# Mutating a minibinder against an HTH IS408-type domain

The target is a bacterial HTH IS408-type domain-containing protein.

Target sequence: MAKKKKRTAMRKIREILRLHFDSKSSNRQIADALQMSKTNVYNSLSRFKESELTWPIPEDMPDTELQEGI

Starting binder sequence: SPARVRRLHRIRRRAQRIMAYLERIDKEDNPAIDRLMQATAELSDAVERALRDPADDSVDRRLREVARLERLVAAQ

Modelled complex:
């Protein structure tokens, strides 16, 4: 349960960012589209905002580097 | 300081309760609820930073902003 939830969130971070920045989707729309809680969406965006990373993320950046950056 | 850490844990739990409540009542797009959810996520991040860094003093400002937005949501 916790392991699957954490792994799912890490795989979805790039999708959250794309929907937020490129599609201008609301956090409710993002949560519905990715089948995750609004809490996880808000927390993911907050961690990105507090990170040194900026959108857009290089398309060849591996998920491990993105995870490390936030 | 043990008192500071205990306070930070209480604030963390409060932020968790606020977020859980907001998820239950958030049935439609509501800008005031959206702002409060964002501020509560930022408070949670500030608590985690303050637990790692004794010099971090941003929690009180974030807590005041959450309290302000709680009043705005309640006034709807």
């Amino acid at each position: 349960m916790a392991k699957k939830k954490k792994r799912t969130a890490m795989r979805k971070i790039r999708e959250i960012l794309r929907l937020h920045f490129d599609s201008k989707s609301s956090n409710r729309q993002i949560a519905d589209a990715l089948q995750m809680s609004k809490t996880n969406v808000y927390n993911s965006l907050s961690r990105f905002k507090e990170s040194e990373l900026t959108w857009p993320i290089p398309e060849d950046m591996p998920d491990t580097e993105l995870q490390e950056g936030i | 300081s043990p008192a500071r850490v205990r306070r930070l844990h209480r604030i963390r739990r409060r932020a968790q309760r606020i977020m859980a409540y907001l998820e239950r009542i958030d049935k439609e797009d509501n800008p005031a609820i959206d702002r409060l959810m964002q501020a509560t996520a930022e408070l949670s991040d500030a608590v985690e930073r303050a637990l790692r860094d004794p010099a971090d003093d941003s929690v009180d400002r974030r807590l005041r902003e959450v309290a302000r937005l709680e009043r705005l949501v309640a006034a709807q």

Every structure here, and every mutation's effect on binding, comes from computation rather than measurement.

## Met37Leu + Arg49Asn

What happens when the binder's second helix takes Met37Leu + Arg49Asn? Predicted affinity falls. In the reference, initially the starting binder, Met37 rests against the target's Lys38 and Tyr42, and Arg49 forms a salt bridge with its Glu50. Neutral asparagine cannot replace that bridge, but the design yields no reliable pose, and either mutation could be responsible.

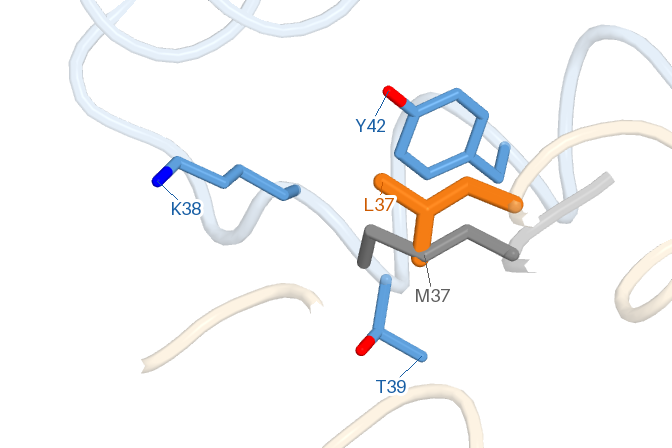
Met37Leu is shown near the target's Lys38, Thr39 and Tyr42, with the old side chain gray, the new one orange and target residues blue. In every panel, a dashed line is a polar contact in that particular model; some don't hold up in repeat predictions, and the text doesn't count them.

## Met19Asn + Asp26Ile

How does Met19Asn + Asp26Ile compare? It lowers predicted affinity. Met19, in the binder's first helix, lies against the target's Thr39, while Asp26, in the following loop, pairs with the target's Arg28 and Lys38. The new pose is uncertain; losing either the nonpolar contact or the negative charge could hurt.

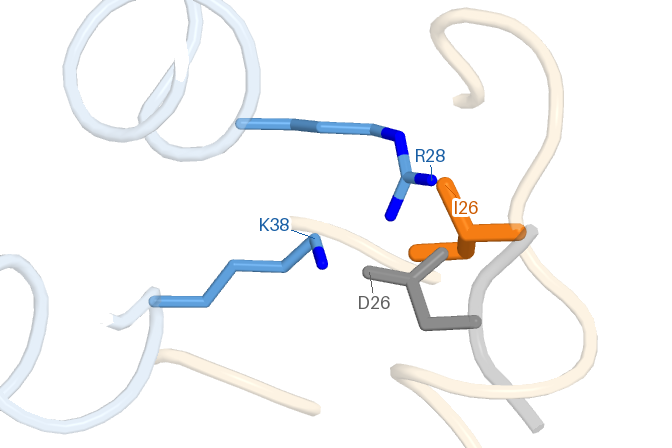
Asp26Ile is shown with the target's Arg28 and Lys38.

## Met19Phe

What does Met19Phe do on its own? Predicted affinity holds about level, and the reference stays. Phenylalanine is large and nonpolar, like the methionine that touches the target's Thr39, but the modelled pose is too doubtful to show whether it inherits that contact.

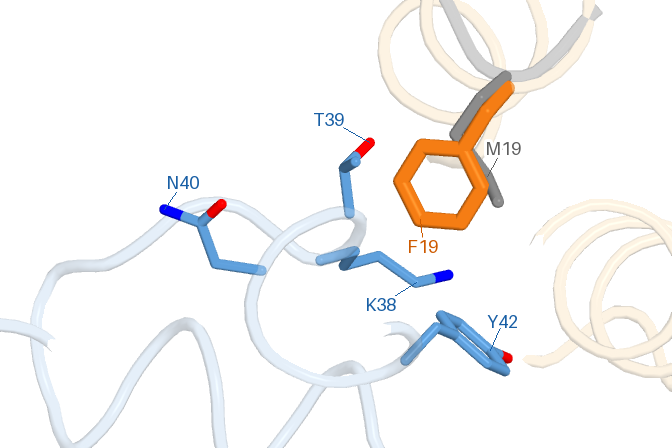
Met19Phe is laid onto the reference pose near the target's Lys38, Thr39, Asn40 and Tyr42.

## Ala41Leu

What follows from Ala41Leu in the second helix? Predicted affinity drops. The binder's small Ala41 sits against the target's Tyr42 and Asn43, so leucine may crowd them. No dependable pose emerges to confirm this.

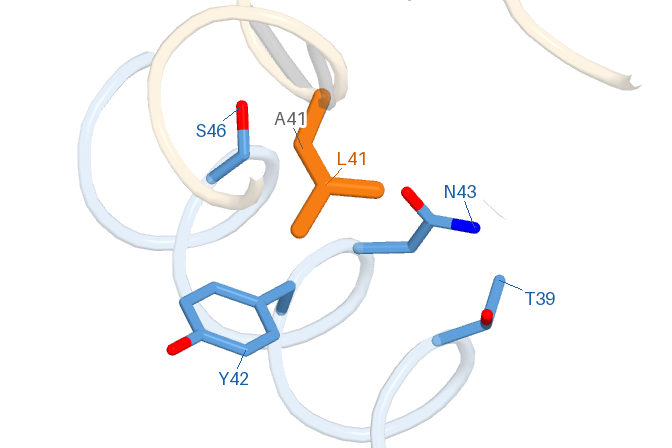
Ala41Leu is laid onto the reference pose near the target's Thr39, Tyr42, Asn43 and Ser46.

## Met19Thr + Glu28Trp

How does the binder fare with Met19Thr + Glu28Trp? Its predicted affinity falls. Threonine shortens the side chain that meets the target's Thr39. Glu28, in the loop, hydrogen-bonds to the target's Arg28 through its backbone, which tryptophan could also do in principle. With the pose unresolved, the cause remains open.

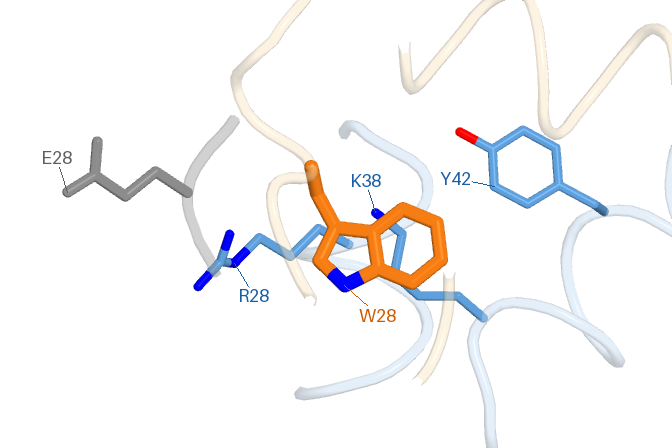
Glu28Trp is laid onto the reference pose near the target's Arg28, Lys38 and Tyr42.

## Glu42Asp

What is the effect of Glu42Asp in the second helix? Predicted affinity rises sharply, and this design becomes the reference. The binder's Glu42 only grazes the target's Ser46, whereas Asp42 hydrogen-bonds to it and forms a salt bridge with the target's Lys49. The charge is unchanged, so the shorter side chain probably places its carboxylate better.

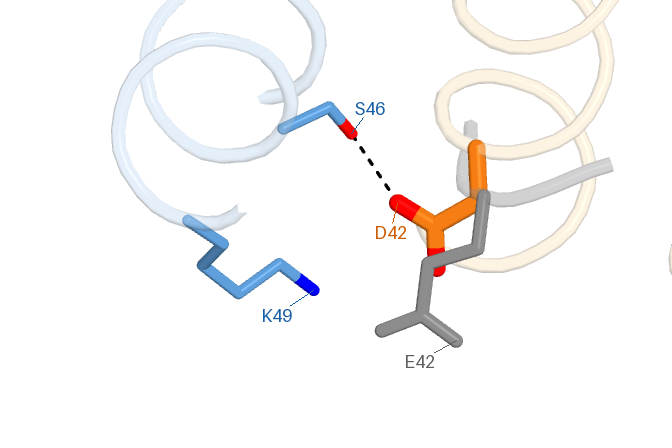
Glu42Asp is shown with the target's Ser46 and Lys49.

## Gln38Arg + Arg49Ala

What comes of Gln38Arg + Arg49Ala, both in the second helix? Predicted affinity falls steeply. In the reference, Gln38 lies against the target's Tyr42 and hydrogen-bonds to its Ser46. Arginine here may repel the target's Lys49, while alanine gives up the binder's bridge to the target's Glu50. Both explanations are tentative, since no trustworthy pose results.

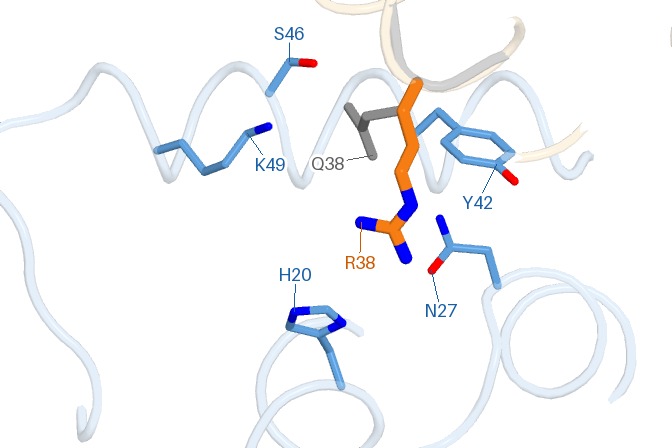
Gln38Arg is laid onto the reference pose near the target's His20, Asn27, Tyr42, Ser46 and Lys49.

## Asp29Arg

How does the loop respond to Asp29Arg? A large fall in predicted affinity follows. The binder's Asp29 forms a salt bridge with the target's Arg28 in the reference. Reversing the charge likely turns attraction into repulsion, although the new pose is uncertain.

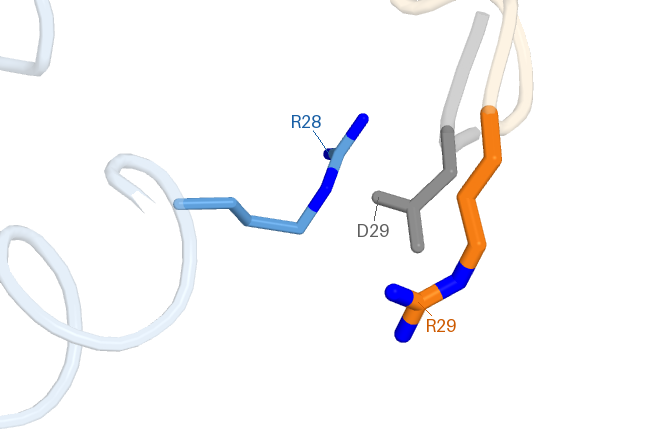
Asp29Arg is laid onto the reference pose beside the target's Arg28.

## Arg62Lys

What does Arg62Lys in the third helix change? Predicted affinity is essentially unchanged, and the reference is kept. Arg62 forms a salt bridge with the target's Glu50, which the shorter lysine hardly reaches. That bridge seems dispensable, at least while the positive charge remains.

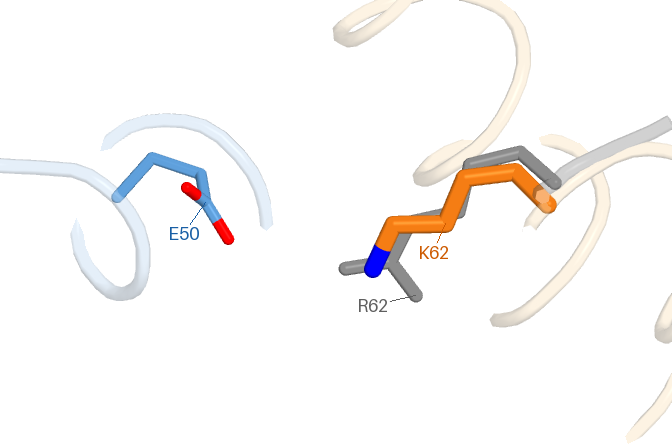
Arg62Lys is shown with the target's Glu50.

## Arg49Val

And what of Arg49Val alone? Predicted affinity falls. The binder's Arg49 both leans on the target's Glu50 and pairs with its charge; valine makes no lasting contact with the target. The binder's Asp45 also ends up close to Glu50, so the design appears to exchange an attraction for a repulsion.

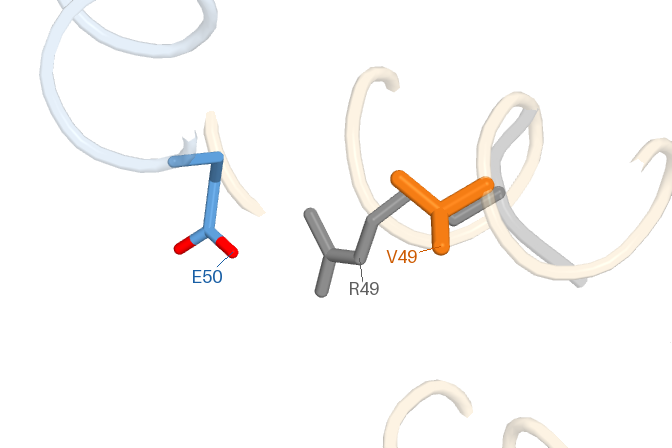
Arg49Val is shown with the target's Glu50.

## Met19Leu

Where does Met19Leu leave the binder? Predicted affinity falls a long way. Leucine still rests on the target's Thr39, and the binder's Glu23 gains a contact with the target's Ser37, so the contacts do not explain the loss. Being nonpolar is apparently not enough at this position.

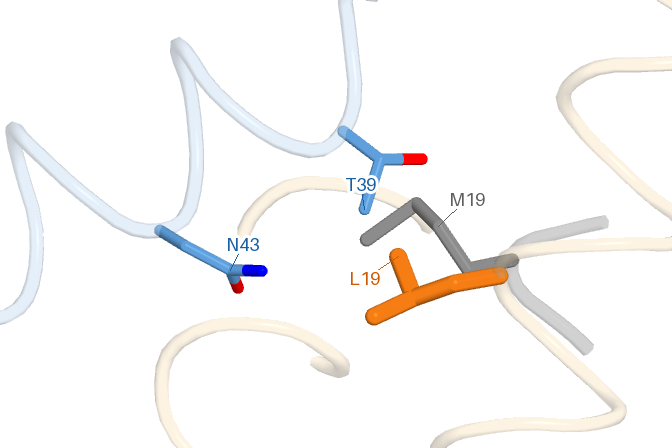
Met19Leu is shown with the target's Thr39 and Asn43.

## Ala32Val + Met37Phe

What does the second helix make of Ala32Val + Met37Phe? Predicted affinity rises, and both mutations enter the reference. Neither residue at binder position 32 steadily touches the target. Phe37 takes over methionine's contacts with the target's Lys38 and Tyr42, while the binder's Asp34 loses its hydrogen bond to that tyrosine. The ring may cover this patch better, but neither mutation can take sole credit.

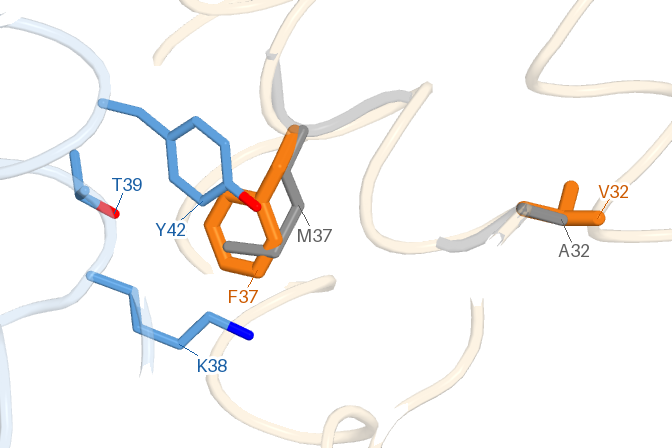
Met37Phe and Ala32Val are shown with the target's Lys38, Thr39 and Tyr42.

## Met19Leu + Phe37Met

What happens with Met19Leu + Phe37Met? Predicted affinity drops heavily. Leu19 still meets the target's Thr39, and Met37 its Lys38 and Tyr42. The binder's Asp34 and Gln38 regain hydrogen bonds to the target's Tyr42 and Ser46, while its Glu28 loses the backbone bond to the target's Arg28. Met19Leu is already costly alone, so this design says little about position 37.

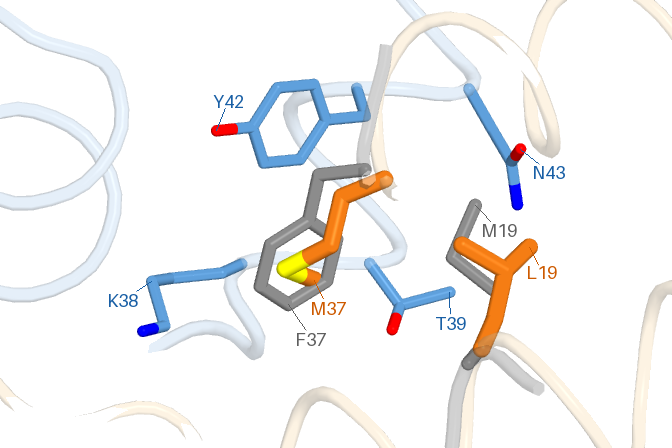
Phe37Met and Met19Leu are shown with the target's Lys38, Thr39, Tyr42 and Asn43.

## Asp29Tyr + Arg49Asn

How does Asp29Tyr + Arg49Asn turn out? Predicted affinity falls sharply, and the pose becomes unreliable. Each mutation removes a charge used in a salt bridge: Asp29 pairs with the target's Arg28, and Arg49 with its Glu50. Single mutations at both positions also lower predicted affinity, so both may contribute.

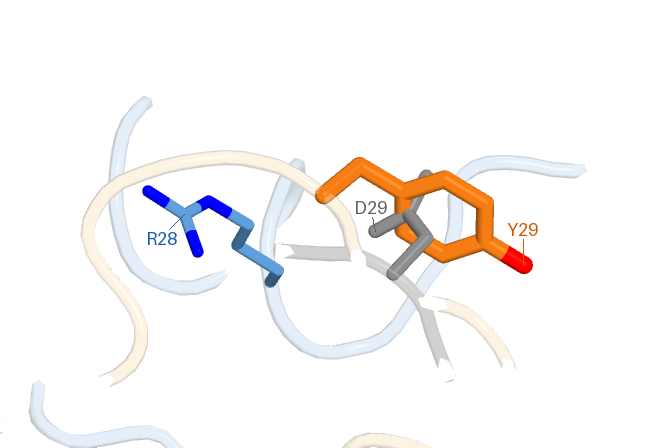
Asp29Tyr is shown with the target's Arg28.

## Gln38Glu

What results from Gln38Glu in the second helix? Predicted affinity rises, making this the new reference. Glutamate keeps glutamine's contact with the target's Tyr42 and adds a salt bridge to its Lys49; the binder's Asp45 also settles against the target's Glu50. The added negative charge probably drives the gain, which fits the fall in the design carrying arginine here.

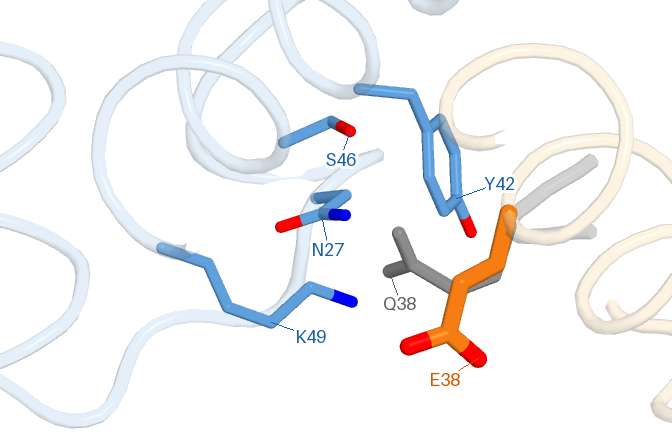
Gln38Glu is shown with the target's Asn27, Tyr42, Ser46 and Lys49.

## Ser44Asn + Asp45Thr

What do the neighboring mutations Ser44Asn + Asp45Thr do? Predicted affinity barely moves, so neither is kept. Ser44 brushes the target's Asn43, and Asn44 brushes its Arg47 too. Thr45 loses aspartate's contact with Arg47 but hydrogen-bonds to the target's Ser46 and touches its Glu50 without a like charge. Elsewhere, the binder's Ala41 backbone bonds to Ser46 and its Glu48 pairs with Arg47, but its Asp42 now nears the negative Glu50. These changes may offset one another.

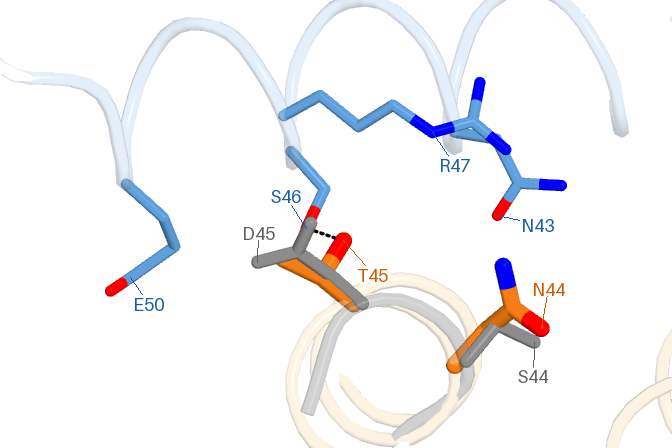
Asp45Thr and Ser44Asn are shown with the target's Asn43, Ser46, Arg47 and Glu50.

## Asp42Pro + Arg49Met

How does Asp42Pro + Arg49Met compare with the reference? Predicted affinity falls steeply. Pro42 loses aspartate's bonds to the target's Ser46 and Lys49 and may distort the second helix, while Met49 loses arginine's hold on the target's Glu50. The binder's Asp34 also gives up its bridge to the target's Lys38. New contacts, including a bridge from the binder's Asp45 to the target's Arg47, apparently cannot compensate.

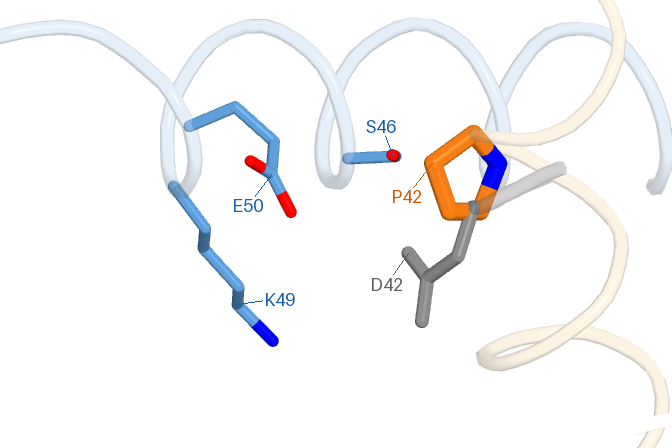
Asp42Pro is shown with the target's Ser46, Lys49 and Glu50.

## What this target wants

The best design carries Ala32Val + Met37Phe + Gln38Glu + Glu42Asp, and its predicted affinity is far above that of the starting binder.

Final binder sequence: SPARVRRLHRIRRRAQRIMAYLERIDKEDNPVIDRLFEATADLSDAVERALRDPADDSVDRRLREVARLERLVAAQ

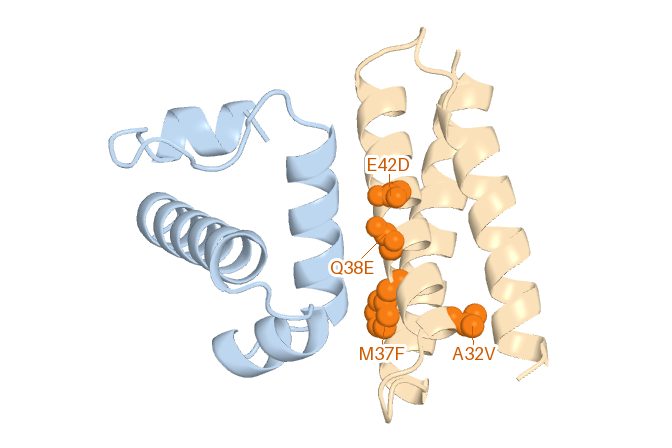
The whole final complex is shown, target pale blue and binder pale orange, with side chains that differ from the start as orange spheres.

The predictions favor acidic side chains facing the target's positive charges. The binder's Asp26 and Asp29 meet the target's Arg28, Asp26 and Asp34 meet its Lys38, and Glu38 and Asp42 meet its Lys49. At binder position 42, aspartate is preferred to glutamate and also bonds to the target's Ser46. The target's Glu50 calls for the opposite charge, with the binder's Arg49 seeming to matter more than its Arg62.

Among these charges, shape appears to count. The favored binder has Met19 on the target's Thr39, beside hydrogen bonds from its own Glu23 to that threonine and the target's backbone. Against the target's Tyr42 it places a small Ala41 and an aromatic Phe37, the latter favored in combination with Val32.

The predictions argue against leucine at binder position 19 or 41, a positive charge at 29 and an uncharged residue at 49. Arginine at 38 and proline at 42 also look unfavorable, though each appears only alongside the loss of the binder's Arg49.